Ranking antibody Fv variants against a helix-turn-helix regulator

The target is a helix-turn-helix transcriptional regulator from Cyanobacteriota.

Target sequence: MEMIEKINYENRAKIFTALSDPTRLRLVDLLLSTDEISCSEIAEQLDISLSLSCHHLKVLTEAGLAKNYKKGQTRYYSLDRTILNSTLESLNSLIR

Starting Fv, numbered sequentially along each chain: VH: QVQLQQSGPRLVRPSQTLSLTCAISGDSITNTGAFWSWIRQSPSRGLEWLGRTHFLLFQSNDYAVSVKSRITVNPDTSRNQFTLQLNSVTPEDTALYYCARLPYLRGRSRSAYFDYWGQGTLVTVSS VL: QSALTQPASVSGSPGQSITISCTGTSSDFRSIKYVNWYQQHPDKAPKVLLYENSKRASGVSSRFSGSKSGNTASLTISGLQAEDQADYHCSSEFRFDSLVFGGGTKLTVL

Computed backbone of the complex, before any changes:
Amino acid sequence: MEMIEKINYENRAKIFTALSDPTRLRLVDLLLSTDEISCSEIAEQLDISLSLSCHHLKVLTEAGLAKNYKKGQTRYYSLDRTILNSTLESLNSLIR
Amino acid sequence: QVQLQQSGPRLVRPSQTLSLTCAISGDSITNTGAFWSWIRQSPSRGLEWLGRTHFLLFQSNDYAVSVKSRITVNPDTSRNQFTLQLNSVTPEDTALYYCARLPYLRGRSRSAYFDYWGQGTLVTVSS
Amino acid sequence: QSALTQPASVSGSPGQSITISCTGTSSDFRSIKYVNWYQQHPDKAPKVLLYENSKRASGVSSRFSGSKSGNTASLTISGLQAEDQADYHCSSEFRFDSLVFGGGTKLTVL
């Protein structure tokens, strides 16, 4: 019980930290506007370096907001809409 | 069936603000699967994308660099419409103005196309 | 000064094939990935012909085909007909927040 509560707050903090960057917010919008996309395509679409693109995706993935898989030799990313939706609904219910 | 109906003045004086409205029927402006754009066309520059409004994580707008300092696109969710405001117009802003929908559907790539267009409004900027 | 360059005009006789090019400029070091093509008859809004470089929109004749090689996309119209006389526009989204049209090509059927 105590451990579960600490994990929930820590996971919640990771999610908000992941969303507290302007570039990562643009990245989330891009992921919302497409089904799947590669790290290099994100770099092109957001006009950022490949290394920065992959860094931002890592932050989102570690927060549980993004997931990835391989198709052929390319790794694709997509948004975990369930976690994003539940986080937003949690805020909405607190503010109401 | 989606329809885009444009309205607004057809004559605007230099230095004033060009203002056009696009009313949406058959879809909602808050549809997270669509981007709502303004596009203009002139003989000298052809088709020119000006900007868009969309409802993804937030309501957000994107603007073409060429007009970014002068343009505002405003959604009005209560009237299911969106407006174009282009400030400080010159005769070079004389063009046929269109609103258009660019859908993206779950499972599609980002290379969607403008599928519904307004009827067009020829706006003349002249003294 | 569009980031997508098209020839200003092309012409052909009925029954011929013609090709219209659309090339990303080298000054915009972003590679084009997906190009859409629109047909526009006089006094009408543009109508999509092709999307994702080569996929035909619903109801578009198989006489229209597309391809892309490197930074150049091509629209080919085979079996040219009088009603194909129109303006043709390419477009691409170079970045998430930036969409561009080519300058347009007037096709004259002789």

All structures and effects on binding here are computed estimates, and none has been tested experimentally.

Round 1 makes heavy-chain Leu57Tyr and Tyr104Leu in the starting design, the first template. Predicted affinity is severely compromised. In the template, Leu57 rests against target Val28 and Leu84, while Tyr104 lies against target Leu32 and Ser33 and hydrogen-bonds to the Leu32 backbone. The variant cannot be placed reliably, so its contacts are unknown. Tyrosine may be too bulky for the leucine's hydrophobic site, but either edit could be responsible. Both are dropped.

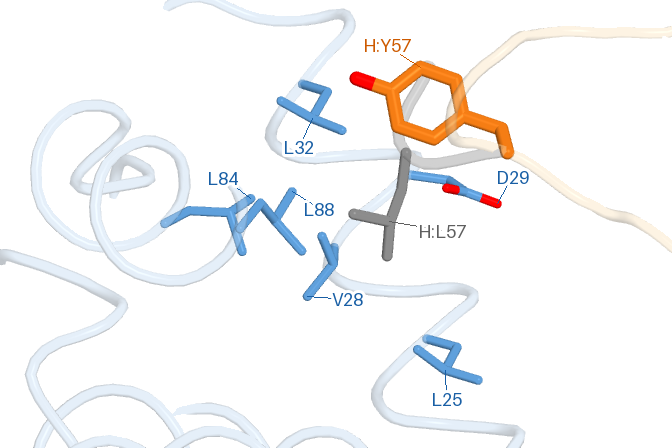
Heavy-chain Leu57Tyr near target Val28, Asp29 and Leu84, with the old side chain gray, the new one orange and target residues blue. These views use one predicted model apiece and draw its polar contacts as dashes; the text counts only contacts that most of the models share.

Round 2 pairs heavy-chain Tyr104Phe with light-chain Glu93Thr. Computationally, this binder binds far more favorably than the template. Phe104 gives up the hydrogen bond to target Leu32 but stays against target Ser33, which heavy-chain Ser109 now contacts and hydrogen-bonds to. Position 93 only grazes target Gln45 before and after, though removing a negative charge may help near an acidic surface. The credit cannot be divided, and both edits enter the template.

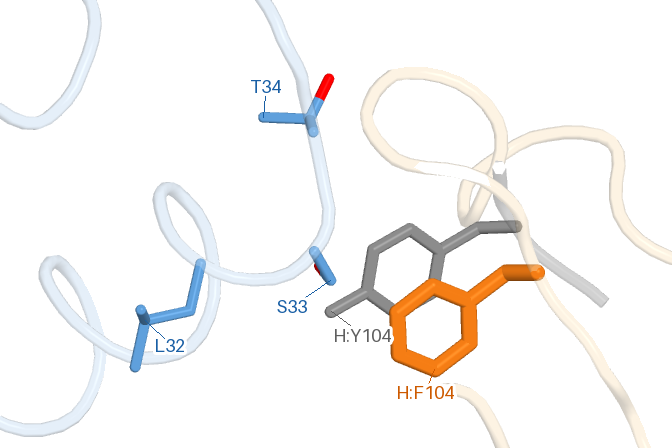
Heavy-chain Tyr104Phe beside target Leu32, Ser33 and Thr34.

Round 3 tries heavy-chain Phe58Gly and Arg110Ser, which are expected to leave the Fv binding much less tightly. Phe58 covers target Leu25 in the template, and Arg110 runs along target Ile37 and Gln45 and forms a salt bridge with Glu41. No dependable binding mode emerges for the variant. Removing two large side chains presumably costs too much contact surface, and the template stands.

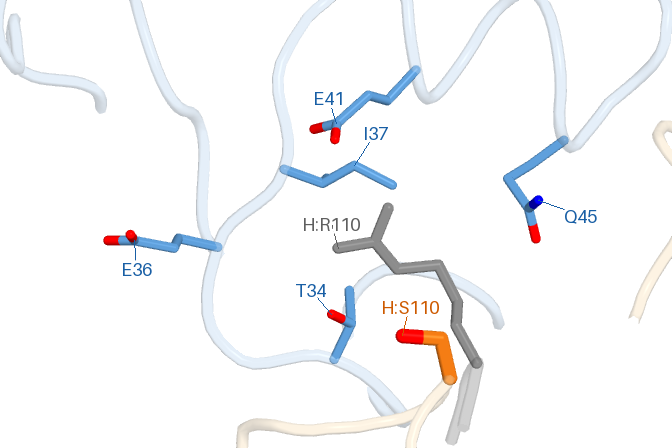
Heavy-chain Arg110Ser, overlaid on the template's pose, near target Ile37, Glu41 and Gln45.

Round 4 brings light-chain Arg30Gln and Phe96Asn. When they are modeled, the complex is strongly destabilized. Arg30 only brushes target Glu44, whereas Phe96 nestles against target Asp29, Leu30 and Gln45, with its backbone hydrogen-bonded to Gln45. The variant's placement is uncertain. Losing the ring looks like the larger cost, although this pair cannot establish that, and neither edit is kept.

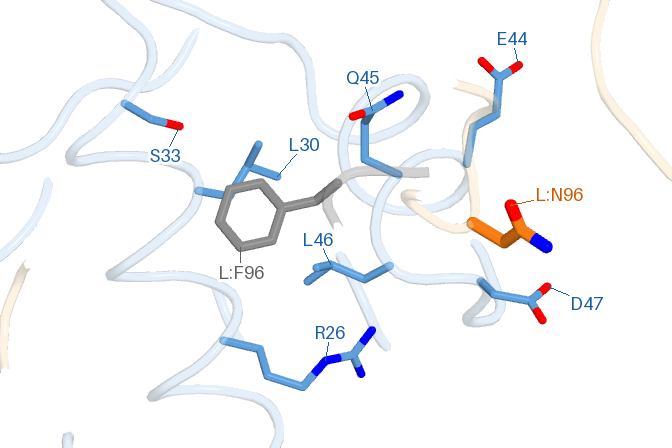
Light-chain Phe96Asn, overlaid on the template's pose, near target Leu30 and Gln45.

Round 5 combines heavy-chain Phe35Ser with light-chain Lys33Arg. Predicted affinity is essentially unaltered. Position 35 loses a faint contact with target Ser33, and light-chain position 33 moves its salt bridge from target Glu41 to Glu44. Heavy-chain Ser109 lets go of target Ser33, while heavy-chain Arg106 and Gly107 gain hydrogen bonds to target Leu32 and Asp35, respectively. These exchanges seem to cancel, and the template is unchanged.

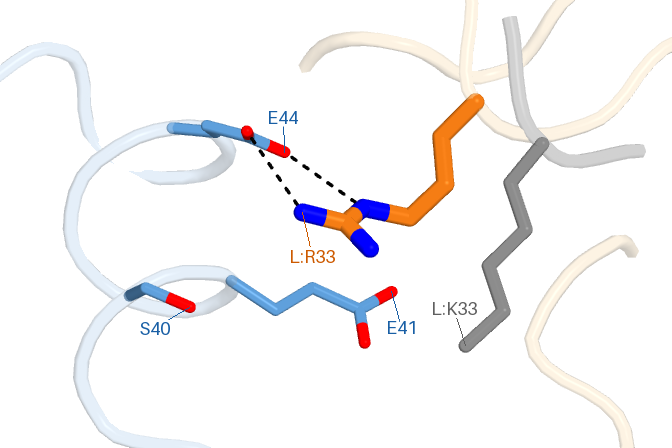
Light-chain Lys33Arg beside target Glu41 and Glu44.

Round 6 tests heavy-chain Arg106Ala and Gly107His. Computed binding compares unfavorably with the template. Ala106 removes a positive charge close to target Arg81, and His107 makes fuller contact with target Thr34 and Asp35 than glycine does. Both changes sound helpful, so the contacts do not explain the loss. The loop may rely on glycine's backbone freedom. The pair is set aside.

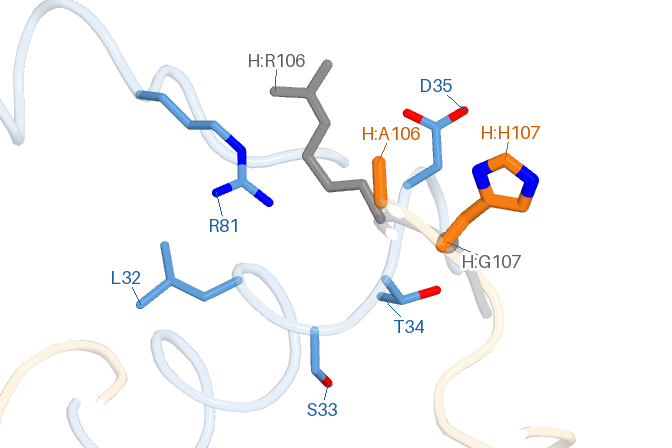
Heavy-chain Arg106Ala and Gly107His near target Thr34, Asp35 and Arg81.

Round 7 introduces heavy-chain Leu57Ile and Gly107Glu, predicted to leave binding much weaker. Ile57 retains target Val28 and the backbone hydrogen bond to target Asp29 but no longer reaches Leu84. Glu107 hydrogen-bonds through its backbone to target Asp35, yet brings a negative charge to an acidic loop. Heavy-chain Ser109 and Arg110 also lose contacts. Poorer packing and repulsion may both contribute, and the template stays.

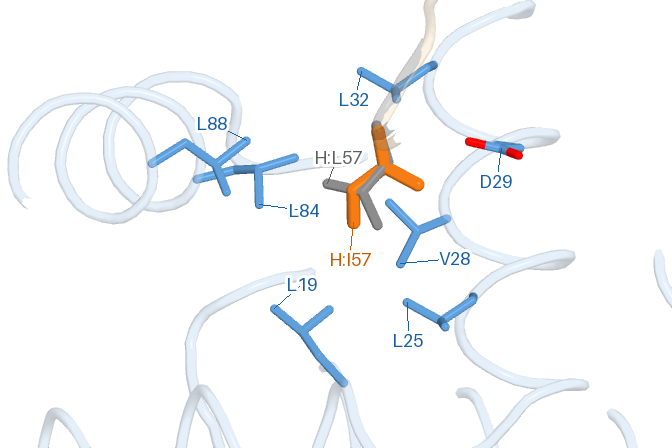
Heavy-chain Leu57Ile among target Val28, Asp29 and Leu84.

Round 8 makes heavy-chain Arg110Phe alone. The modeled complex is stabilized. The salt bridge to target Glu41 disappears, but the ring keeps contact with target Ile37 and Gln45 and adds Thr34. Nearby, heavy-chain Gly107 gains a backbone-to-backbone hydrogen bond with target Asp35, and heavy-chain Arg108 meets target Thr34, although light-chain Phe94 loses a hydrogen bond to target Gln45. Covering this partly nonpolar patch appears to be worth more than pairing charges. Phe110 joins the template.

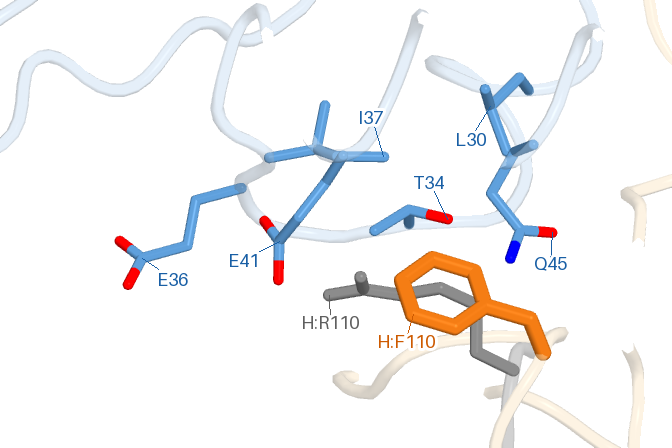
Heavy-chain Arg110Phe near target Thr34, Ile37, Glu41 and Gln45.

Round 9 tries light-chain Asp97His. Predicted affinity is compromised. Asp97 makes only marginal contact with target Arg26 in this template, while His97 hydrogen-bonds to it. However, aspartate forms a salt bridge there in the starting design, and opposite charges attract even without close contact. A mostly neutral histidine plausibly forfeits that attraction, so Asp97 is retained.

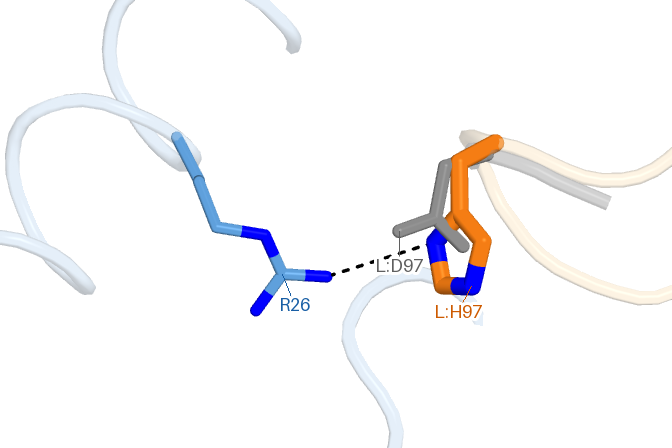
Light-chain Asp97His beside target Arg26.

Round 10 pairs heavy-chain Phe110Gln with light-chain Arg95Tyr. Computationally, the variant binds far less favorably than the template. Gln110 merely skims target Thr34, Ile37 and Gln45, where the ring sits snugly. Tyr95 contacts target Gln45 and Asp47 but cannot reproduce arginine's salt bridge to Asp47. Either the looser packing or the lost charge could account for the drop, and both edits are discarded.

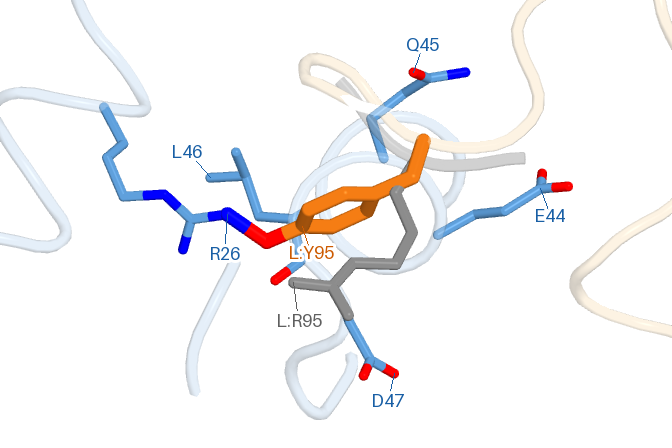
Light-chain Arg95Tyr near target Gln45 and Asp47.

Round 11 makes heavy-chain Leu56Asn and light-chain Phe94Lys. The Fv is expected to hold the target much less tightly. In the template, Leu56 leans on target Asp29 and Leu32, and Phe94 lightly touches target Glu44 and Gln45. The variant has no trustworthy geometry to inspect. A polar asparagine is probably a poor partner for target Leu32, but the lysine may share the blame. Neither is carried forward.

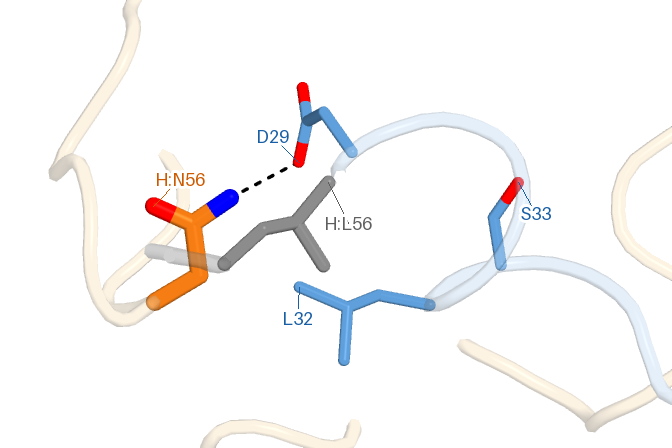
Heavy-chain Leu56Asn beside target Asp29, Leu32 and Ser33.

Round 12 combines heavy-chain Leu57Ile and Arg108Tyr. When they are modeled, the complex is destabilized. Tyr108 keeps the contact with target Thr34, adds Asp35 and hydrogen-bonds to the Glu36 backbone. Ile57 again loses target Leu84. That recurring loss suggests that shape matters as well as hydrophobicity, since isoleucine branches closer to the backbone than leucine. The template remains as it is.

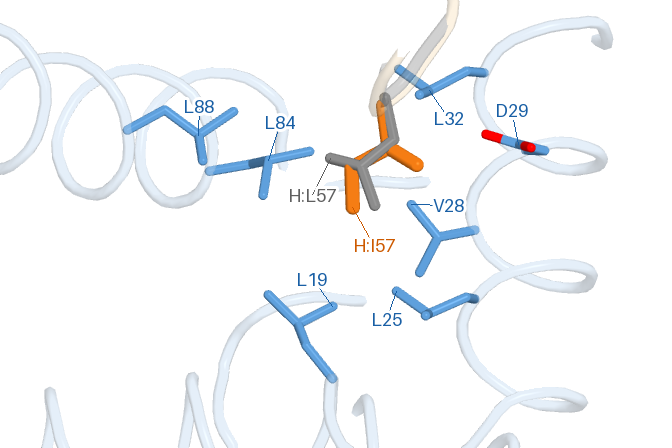
Heavy-chain Leu57Ile with target Leu25, Val28 and Leu84.

Round 13 tests heavy-chain Arg106His with light-chain Phe94Ile. Predicted affinity is improved. Both positions remain peripheral, with 106 grazing target Asp35 and 94 grazing target Glu44 and Gln45. Elsewhere, light-chain Lys33 settles against target Glu44, and light-chain Arg95 loses its salt bridge to target Asp47. These contacts offer no clear explanation for the gain. The edits enter the template together.

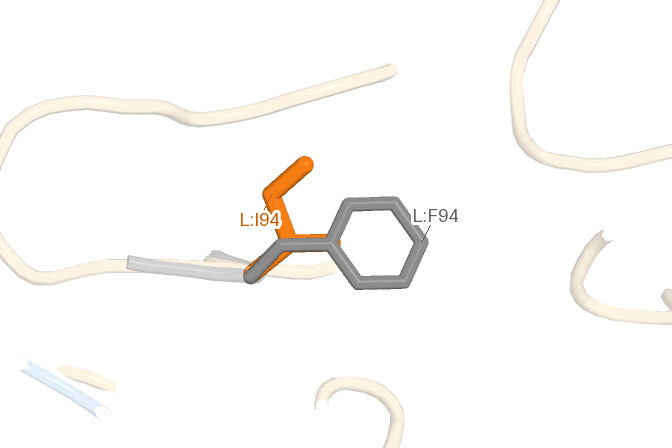
Light-chain Phe94Ile, with no target residue close enough to be drawn.

Round 14 brings heavy-chain Arg108Tyr and light-chain Phe96Trp, predicted to leave binding about as tight as before. Tyr108 again extends from target Thr34 to Asp35 and the Glu36 backbone. Trp96 preserves phenylalanine's contacts and adds a hydrogen bond to target Ser33, while heavy-chain Phe110 trades target Thr34 for Leu30. Position 96 seems to accept a larger ring, and the result casts further suspicion on Ile57 in round 12. With no net gain, neither edit is adopted.

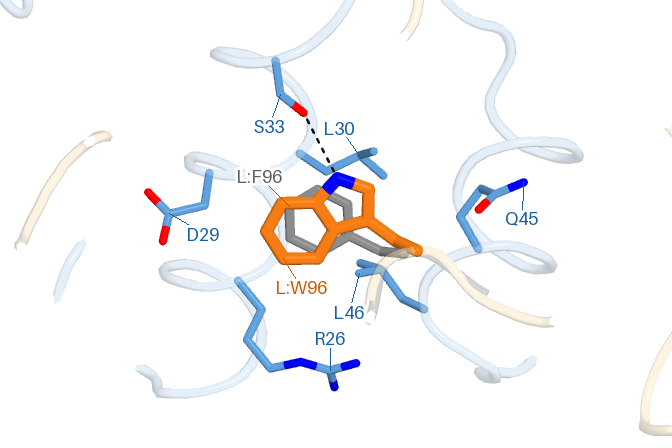
Light-chain Phe96Trp among target Asp29, Leu30, Ser33 and Gln45.

Round 15 makes heavy-chain Leu57Lys alone. The modeled complex is greatly destabilized. Leucine's fit against target Val28 and Leu84 gives way to an Fv with no well-defined position on the target. Burying a charge between those nonpolar helix residues would be costly, which is the likely reason. Leu57 stays.

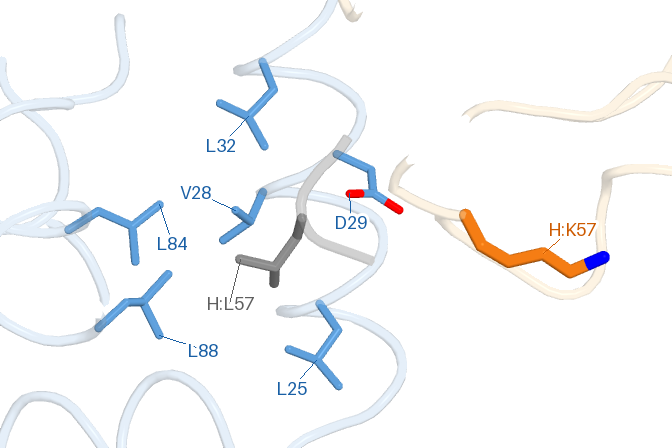
Heavy-chain Leu57Lys, overlaid on the template's pose, near target Val28 and Leu84.

Round 16 tries light-chain Tyr34Arg. Predicted affinity is about unchanged. Tyrosine only brushes target Glu41, whereas arginine forms a salt bridge with target Glu44. Light-chain Lys33 loses its own bridge to that glutamate, so one cation apparently just replaces another. A new bridge from heavy-chain Arg108 to target Glu41 brings no evident benefit either, and the template is kept.

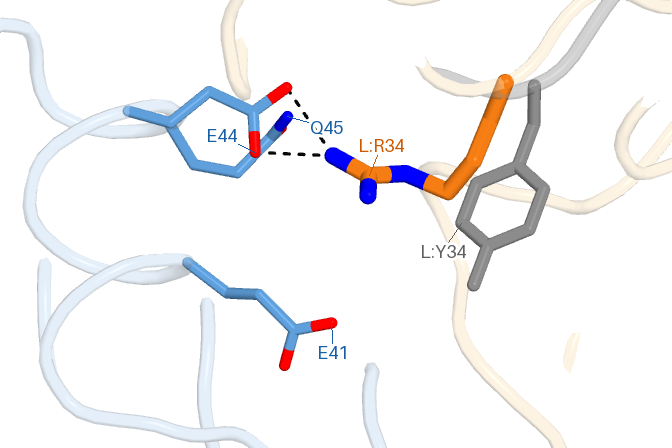
Light-chain Tyr34Arg near target Glu41, Glu44 and Gln45.

Round 17 pairs heavy-chain Phe35Ser with light-chain Tyr34Asn. Computed binding is far less favorable than the template's. The rings make only glancing contact with target Ser33 and Glu41, respectively, and their replacements make none that persists. Heavy-chain Arg108 leaves target Thr34 for salt bridges with Glu36 and Glu41, and heavy-chain Ser109 loses its backbone hydrogen bond to target Ser33. The rings may therefore help support that heavy-chain loop. Phe35Ser is tolerated in round 5, which points toward Asn34 or the combination. Both edits are dropped.

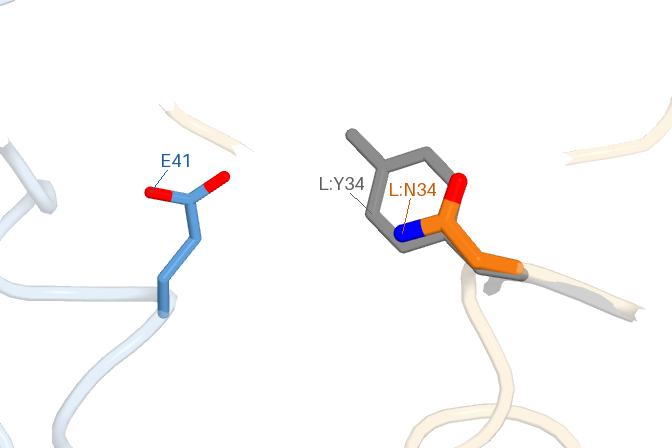
Light-chain Tyr34Asn near target Glu41.

Round 18 makes light-chain Phe96Asn alone, which is expected to leave the Fv binding far less tightly. Without the ring that lies against target Asp29, Leu30 and Gln45, no convincing complex emerges. This edit is thus enough for a loss like that in round 4. Asparagine could offer the same backbone hydrogen bonds, so aromatic packing is probably what anchors this loop. Phe96 stays.

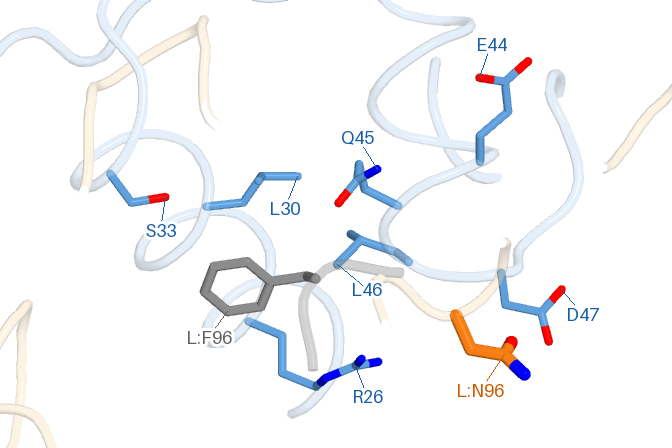
Light-chain Phe96Asn, superimposed on the template's pose, beside target Leu30, Ser33 and Gln45.

The best design overall comes from round 13 and is predicted to bind far better than the start. It carries heavy-chain Tyr104Phe, Arg106His and Arg110Phe, plus light-chain Glu93Thr and Phe94Ile.

Final sequence: VH: QVQLQQSGPRLVRPSQTLSLTCAISGDSITNTGAFWSWIRQSPSRGLEWLGRTHFLLFQSNDYAVSVKSRITVNPDTSRNQFTLQLNSVTPEDTALYYCARLPFLHGRSFSAYFDYWGQGTLVTVSS VL: QSALTQPASVSGSPGQSITISCTGTSSDFRSIKYVNWYQQHPDKAPKVLLYENSKRASGVSSRFSGSKSGNTASLTISGLQAEDQADYHCSSTIRFDSLVFGGGTKLTVL

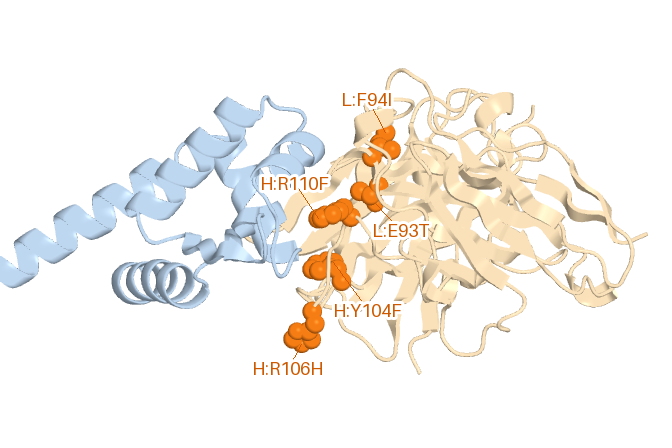
The whole final complex, with the target pale blue, the binder pale orange and side chains that differ from the start as orange spheres.

Against this target, the predictions favor well-fitted hydrophobic side chains at the center of the interface. Heavy-chain Leu56, Leu57 and Phe58 cover target Leu25, Val28, Leu32 and Leu84, with leucine outranking every variant tried at 57. Light-chain position 96 needs an aromatic ring against target Asp29, Leu30 and Gln45. Heavy-chain position 110 prefers phenylalanine over target Thr34, Ile37 and Gln45, even at the price of a salt bridge. Single edits support the choices at 57, 96 and 110, while the case for 56 and 58 rests on pairs.

Around that center, the favored design has heavy-chain Phe104 against target Ser33, and small heavy-chain residues, Gly107 and Ser109, hydrogen-bonding to target Asp35 and Ser33. It also keeps an acid at light-chain 97 opposite target Arg26 and a base at light-chain 33 near target Glu41 and Glu44.

The predictions argue against putting charged or small polar residues at the hydrophobic anchors, against enlarging heavy-chain Gly107 (tested only in pairs), and against stripping the rings from heavy-chain 35 and light-chain 34 together. They also give little reason to chase extra hydrogen bonds or salt bridges at the rim, which repeatedly appear without any gain in computed binding.